A binder for this C2 domain-containing protein from Xenocypridinae faced a chemically mixed surface. The site was made of strands and loops in which aromatic and aliphatic side chains lay among acidic, basic and polar ones. Covering the nonpolar parts could release water, but any charge buried along the way would need a partner.

The target sequence: MAVFYDLRLMTLAVLMLVSQLDSASATVELRNLRGSKLSGDFGNKPDPYVLMYCNGQEKIARKKEATSNPDWTGQVFTFSSCKSGHKLRVEVWDEDPGKDDHMGTYQGNVGKGSSNPVKFSVGKGTVQFTYNVK

The starting antibody Fv: VH: QVQLQQSGPGLVKPSQTLSLTCAISGDSIKSRFLSWNWIRQSPSRGLEWLGRILYRGEWLNDYALSVKSRITINPDTSKNQFSLQLNSVTPEDTAVYYCARSDVLKLGAFDIWGQGTLVTVSS VL: DIQMTQSPSSLSASVGDRVTITCRASQTIYDELAWYQQKPGKAPKLLIYAASTLQSGVPSRFSGSGSGTDFTLTISSLQPEDFATYYCQQSDDYPTFGQGTKVEIK

Predicted starting complex, target first:
């Protein structure tokens, strides 16, 4: 009886510690980032870059010069301590001499699981990516 | 010219809170591509990033996992300053503390540093 | 955390020598690598960011190369003022620094 209760209490304490460690070690990986049919101020090809935020962590997908179809699919953007319930914010910008122009923004709550596709409008074009929550 | 000026006590007793302030001149603490960091340096740990604060329409924080349970970084927009509070210090927290500006367009490199403050944690 | 390992830990060289310092990341950091110079009693000074981009005001004898996990800082012709400790730093995740390389003149 006493040994059984002691093992149950130890198991509960370990589960509580593991739960806290899981929360502290959660990670979002953002992949397959790309844009389609993006346009600059005067219908020209932009120099797009992307700023990404989750839980105080910030990443940049560096500009692609003069393209309506920027491709960052070879890069993974990792947000340590970003987990389900946090907000993921993704901003698309056009780099211009003097002053950069904001093109569009996605903001959503971080989902769960191994595949979370996102596609959002940026002017008449789109930006899309997929993220997983480890 | 952008400059970071640090202030705060250089001696802290064990179990107390380490508190430092970094004053920003030549930039706004709300600058859209910039972040405001605390980094420390000791013989045993080398250079160690502790955390940052940044403004992106709202205030955002990011803290090193090793200190996340003890650290707080706050802005003071009226004074264009940001602070470090590190709770429950031990002698292992003895280090030179730096504030530093980082720039997301430079991939988060630290391009402006404060002068450094030696903080000794001594019983 | 991403571990950054520098090599060598220290070196001695003569004025005019070509000096090479390497930095290895425990996983790919793409080009999110910066190099710093630190002299005794001073804050680190940014030399290179994005693996190979020279910071404004830094002499052109400093250069950086590499991508992925292996990176190199080169001083093409060592000058007396280059006595210092050099650090690499990654920013692909929470920033971490190499342990430093001390450069001494013979």
């Amino acid at each position: 009886m006493a040994v059984f209760y002691d093992l149950r209490l130890m198991t509960l304490a370990v589960l509580m510690l593991v739960s806290q460690l899981d929360s502290a070690s959660a990670t979002v990986e953002l992949r397959n980032l790309r844009g389609s049919k993006l346009s600059g101020d005067f219908g020209n090809k932009p120099d797009p870059y992307v700023l990404m935020y989750c839980n105080g962590q910030e990443k940049i997908a560096r500009k692609k010069e003069a393209t309506s179809n920027p491709d960052w699919t070879g890069q993974v953007f990792t947000f340590s301590s970003c987990k389900s319930g946090h907000k993921l914010r993704v901003e698309v910008w056009d780099e211009d001499p003097g002053k950069d122009d904001h093109m569009g923004t996605y903001q959503g709550n971080v989902g769960k699981g191994s595949s979370n596709p996102v596609k959002f409008s940026v002017g008449k074009g789109t930006v899309q990516f997929t993220y997983n929550v480890k | 010219q952008v400059q970071l000026q640090q202030s705060g006590p250089g001696l802290v007793k064990p179990s107390q809170t380490l508190s430092l302030t970094c004053a920003i001149s030549g930039d706004s603490i709300k600058s859209r591509f910039l972040s405001w960091n605390w980094i420390r340096q000791s013989p045993s740990r080398g250079l160690e990033w502790l955390g940052r604060i940044l403004y992106r329409g709202e205030w955002l924080n990011d803290y090193a996992l090793s200190v996340k349970s003890r650290i707080t970084i706050n802005p003071d927009t009226s004074k264009n300053q940001f602070s470090l509070q590190l709770n429950s210090v031990t002698p292992e927290d003895t280090a030179v503390y730096y504030c530093a500006r980082s720039d997301v367009l430079k991939l988060g490199a630290f391009d402006i540093w404060g002068q450094g403050t030696l903080v000794t944690v001594s019983s | 955390d991403i571990q950054m390992t520098q090599s060598p830990s220290s070196l001695s060289a003569s004025v005019g020598d070509r000096v090479t310092i390497t930095c290895r990341a425990s996983q790919t950091i793409y080009d999110e690598l910066a190099w710093y110079q630190q002299k005794p009693g001073k804050a680190p000074k940014l030399l290179i960011y994005a693996a190979s981009t020279l910071q404004s005001g830094v002499p052109s004898r400093f250069s950086g190369s590499g991508s992925g996990t292996d990176f190199t800082l080169t001083i093409s012709s060592l000058q007396p003022e280059d006595f210092a400790t050099y650090y690499c730093q990654q920013s692909d995740d929470y920033p971490t620094f190499g342990q430093g390389t001390k450069v001494e003149i013979k």

All structures and binding outcomes here were computed from models of the complex, and none was measured. Binder residues carry H: for the heavy chain or L: for the light chain, and unprefixed residues belong to the target. Numbering runs sequentially along each chain, without an antibody scheme. Each mutant was made from and compared with the working design, the best so far. At first that was the starting Fv, which could not be placed reliably on the target.

## Mutant 1: H:R52D/L:Y94T

Swapping in H:R52D/L:Y94T gave a weaker predicted binder. The pair reversed a charge in CDR-H2 and replaced an aromatic ring in CDR-L3 with a small polar group. Neither parent nor mutant had a dependable binding mode, so contacts could not explain the loss, and neither substitution could be blamed alone. Both were dropped.

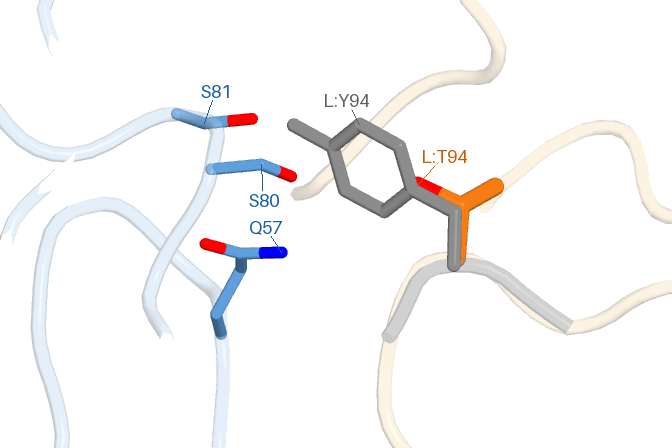
L:Y94T near target Q57, S80 and S81, with the old side chain in gray, the new one in orange and target residues in blue. Dashes in these pictures mark polar contacts in a single prediction; a bond that most other predictions lack is treated as absent in the text.

## Mutant 2: H:L105M

For predicted binding, H:L105M was inconsequential. The methionine, in CDR-H3, rested against Y49 and I60, whereas the leucine's placement had been uncertain. Trading one nonpolar side chain for a more flexible one apparently offered little, and leucine stayed.

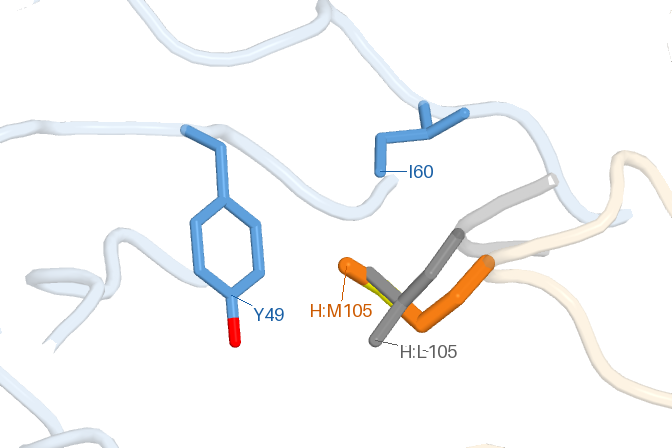
H:L105M with target Y49 and I60.

## Mutant 3: H:V104K

Against the target, H:V104K made for a worse binder in the model. It put a long, charged side chain in place of a compact hydrophobic one in CDR-H3. The position may have needed nonpolar character, but with no reliable placement before or after, this was only a guess. Valine was retained.

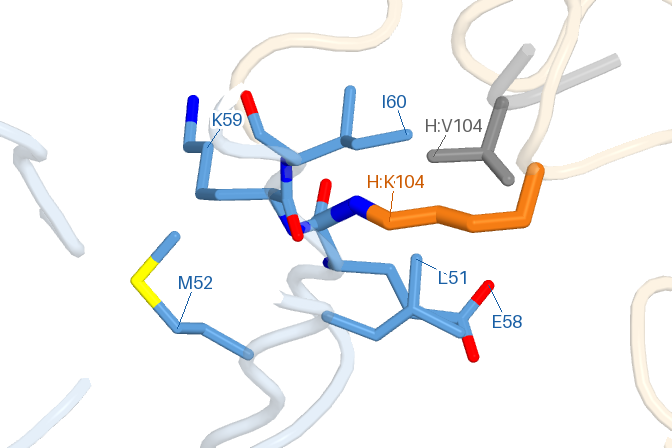
H:V104K with target L51, M52, E58, K59 and I60.

## Mutant 4: H:S35P

The H:S35P variant seemed, by prediction, to bind less strongly than the working design. No trustworthy contacts were available for either residue. Proline removes a backbone hydrogen-bond donor and restricts the chain, which might have disturbed CDR-H1. It was discarded.

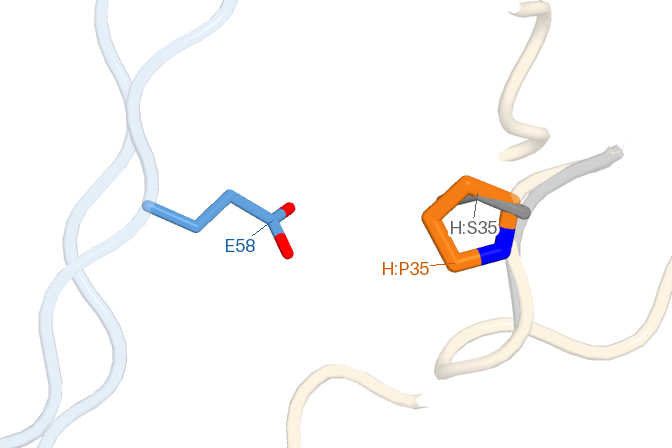
H:S35P near target E58, with the old binder laid onto the new pose.

## Mutant 5: H:L60I

With H:L60I swapped in, the binder was expected to bind much like the working design. This CDR-H2 substitution moved a branch point while preserving size and hydrophobicity. The binding mode remained unresolved, and the starting sequence was kept.

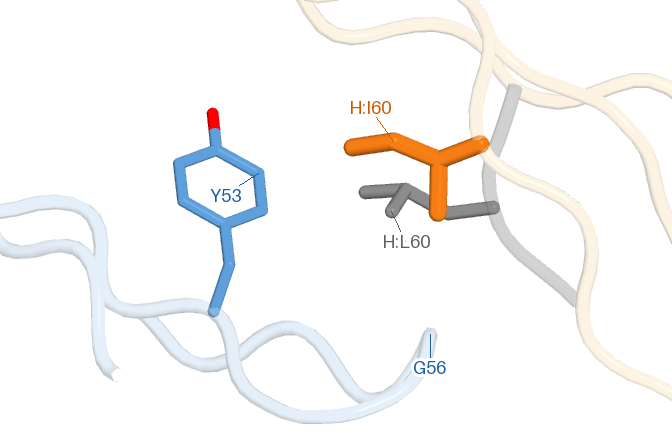
H:L60I with target Y53 and G56.

## Mutant 6: H:V104I

For predicted binding, H:V104I was highly beneficial. Where the valine design had lacked a settled position, isoleucine nestled against L51, E58, K59 and I60 on the target's strands. Its extra carbon probably improved the fit with the two aliphatic residues and the hydrocarbon stems of the charged ones. This mutant became the working design.

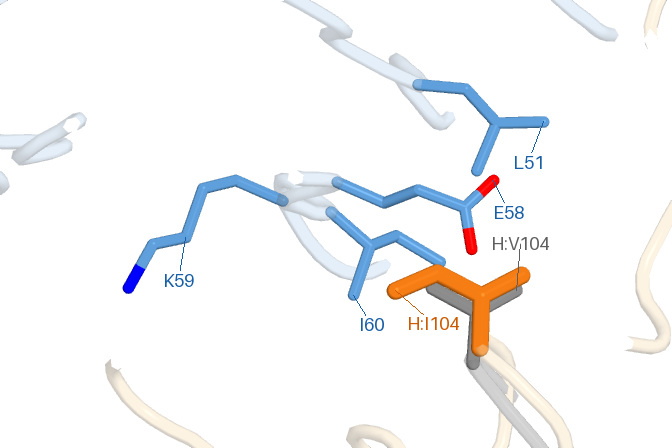
H:V104I with target L51, E58, K59 and I60.

## Mutant 7: H:L105K

Against the target, H:L105K made for a better predicted binder. Leucine had only grazed Y49 and I60, while lysine formed salt bridges with the loop residues E95 and D100. Methionine's earlier lack of effect, albeit in a different background, suggested that positive charge mattered more than length alone. The lysine was carried forward.

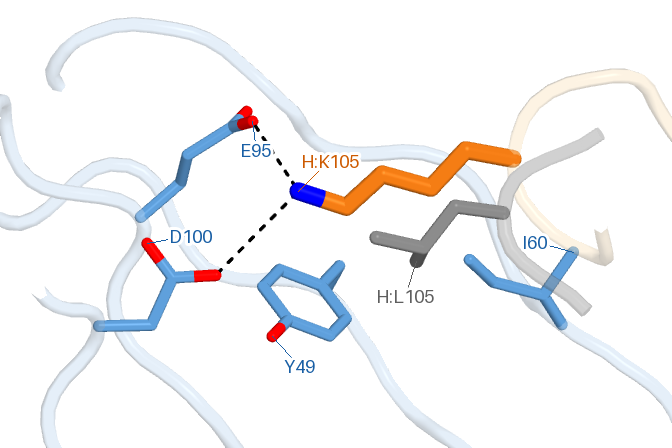
H:L105K with target Y49, I60, E95 and D100.

## Mutant 8: H:I104G

The H:I104G variant appeared to bind far less strongly than the working design in the calculations. Isoleucine had lain against E58, K59 and I60, and with glycine the complex no longer had a credible arrangement. Removing the side chain probably took away an anchor and loosened CDR-H3. Isoleucine stayed.

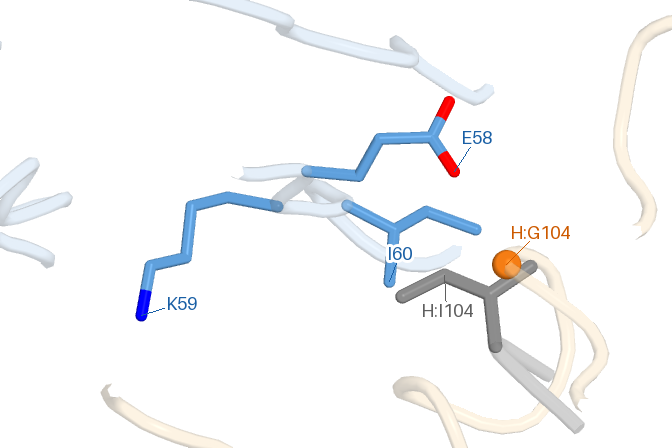
H:I104G with target E58, K59 and I60.

## Mutant 9: L:Y94R

Swapping in L:Y94R produced a stronger predicted binder. Both tyrosine and arginine hydrogen-bonded to S81, so the contacts did not account for the gain. Arginine's flexibility and several donor groups may have suited this polar loop better. It joined the working design.

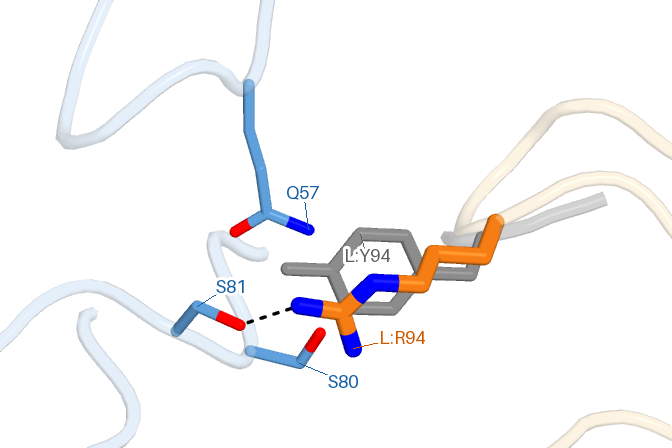
L:Y94R with target Q57, S80 and S81.

## Mutant 10: L:E32Y

For modelled binding, L:E32Y was harmful. The CDR-L1 glutamate had formed a salt bridge with K59 and a hydrogen bond with Q75. Tyrosine instead bonded to the backbone of I60, and H:L54 lost its contact with target E58. The neutral ring apparently could not make up for the missing charge pair, and glutamate was kept.

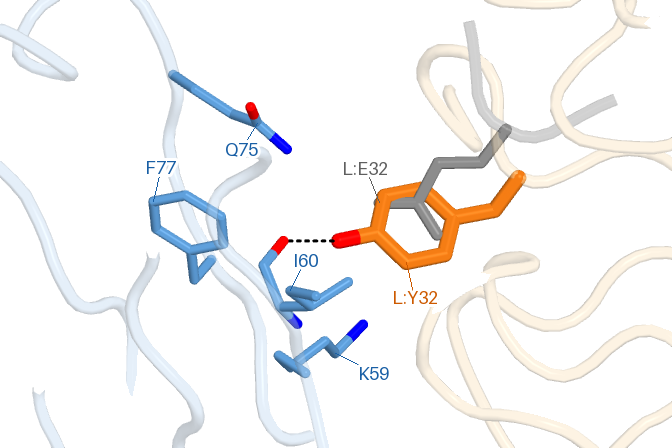
L:E32Y with target K59, I60, Q75 and F77.

## Mutant 11: H:R32Y/H:I104V

Against the target, H:R32Y/H:I104V made for a better binder by prediction. In CDR-H1, tyrosine preserved arginine's contact with W93 and added a hydrogen bond to E91. Valine still met L51, E58 and I60 but no longer K59. Elsewhere, H:F33 gained contact with W93, and H:L60 with Y53.

Tyrosine's chemistry plausibly suited its aromatic and acidic neighbors, but the two substitutions were not separated here, so neither could take the credit. Both were carried forward. The return of valine showed that isoleucine was not essential in this background.

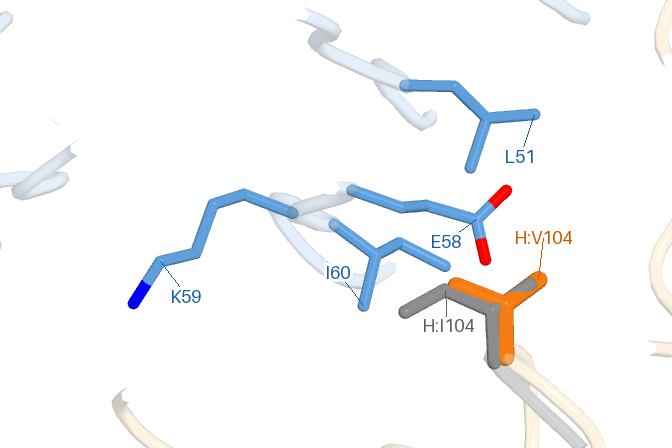
H:I104V with target L51, E58, K59 and I60.

## Mutant 12: H:N61Y

The H:N61Y variant seemed likely, in the model, to bind about as strongly as the working design. Asparagine and tyrosine alike only brushed N55 and G56. This CDR-H2 position probably lay too near the rim for added bulk to matter, and asparagine remained.

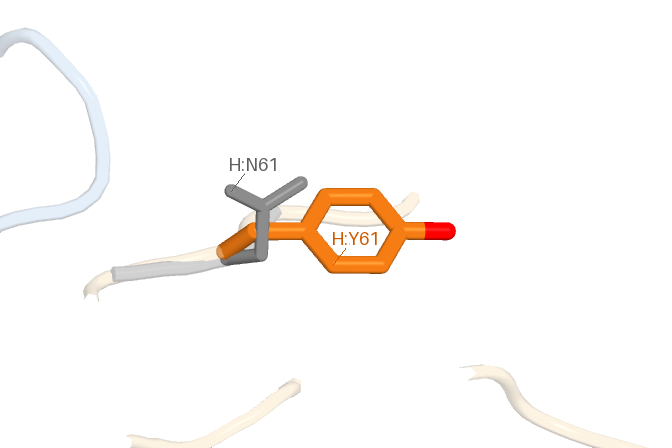
H:N61Y, with no target residue close enough to be drawn.

## Mutant 13: L:Y30K

Swapping in L:Y30K left predicted binding essentially where it was. Lysine kept the CDR-L1 tyrosine's hydrogen bond to the V76 backbone but gave up its packing against Q75. L:R94 also lost a hydrogen bond to S80, present in the working design's model. These losses evidently cost little or were offset. Tyrosine was retained.

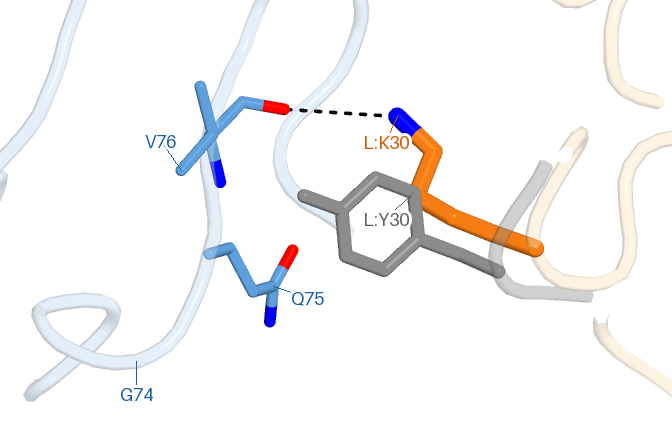
L:Y30K with target G74, Q75 and V76.

## Mutant 14: L:R94Y

For predicted binding, L:R94Y was very harmful. Arginine had hydrogen-bonded to S80 and S81, whereas the restored tyrosine merely leaned against S81. L:Y30 also lost its contacts with Q75 and V76, suggesting a wider shift of the light chain. The result agreed with mutant 9, and arginine stayed.

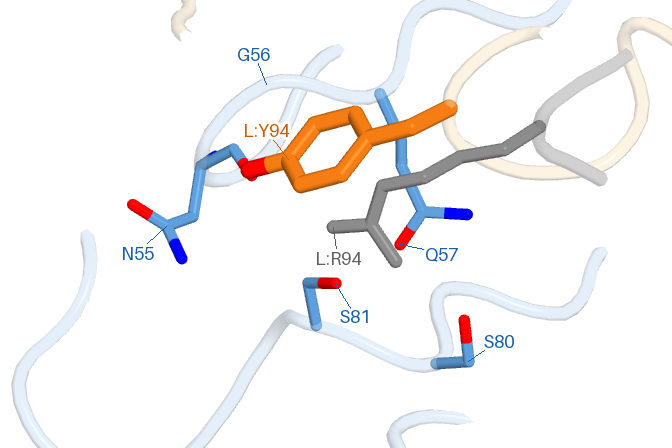
L:R94Y with target N55, G56, Q57, S80 and S81.

## Mutant 15: H:F33H/H:K105L

Against the target, H:F33H/H:K105L made for a far worse predicted binder. The CDR-H1 phenylalanine had covered Y49, L51 and W93, but the smaller, more polar histidine held no stable contact. Leucine touched Y49, as lysine had, without the salt bridge to D100. The bond from L:R94 to S80 also disappeared. Mutant 7 implied a cost for losing lysine, but histidine's share could not be isolated. Neither substitution was kept.

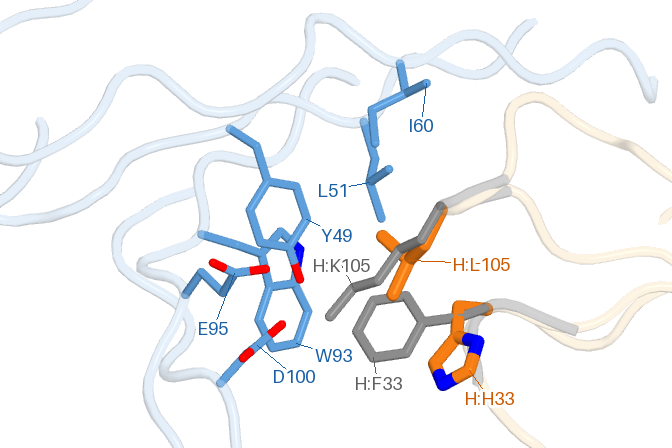
H:F33H/H:K105L with target Y49, L51, I60, W93, E95 and D100.

## What the predictions favored

The best design overall was mutant 11, which differed from the start by H:R32Y/H:L105K/L:Y94R. It was predicted to bind far better than the starting Fv, with a confidently modelled interface.

Its sequence: VH: QVQLQQSGPGLVKPSQTLSLTCAISGDSIKSYFLSWNWIRQSPSRGLEWLGRILYRGEWLNDYALSVKSRITINPDTSKNQFSLQLNSVTPEDTAVYYCARSDVKKLGAFDIWGQGTLVTVSS VL: DIQMTQSPSSLSASVGDRVTITCRASQTIYDELAWYQQKPGKAPKLLIYAASTLQSGVPSRFSGSGSGTDFTLTISSLQPEDFATYYCQQSDDRPTFGQGTKVEIK

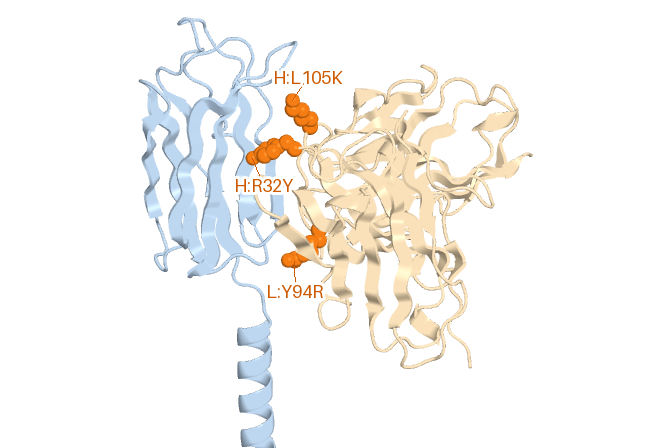
The whole final complex, with the target in pale blue, the binder in pale orange and the side chains that differ from the start as orange spheres.

The predictions favored nonpolar cover for the target's strands. That meant a branched aliphatic residue at H:104 against L51 and I60, with isoleucine far ahead at first and valine serving in the final background. H:F33 and H:Y32 supplied aromatic contact with W93, the tyrosine also bonding to E91, though neither was tested alone.

Around this patch, the models favored matched charges and hydrogen bonds: lysine at H:105 for D100, arginine at L:94 for S80 and S81, and glutamate at L:32, which had paired with K59 when tested. Further salt bridges, never probed, joined H:R56 to target E58, H:E58 to R89, L:D31 to R62 and L:D92 to K59.

H:61 and L:30 tolerated the changes tried, as did H:60 before the binding mode settled. The predictions argued against glycine or lysine at H:104, proline at H:35, tyrosine at L:32 or L:94, and giving up the positive charge at H:105, along with the paired changes H:R52D/L:Y94T and H:F33H/H:K105L.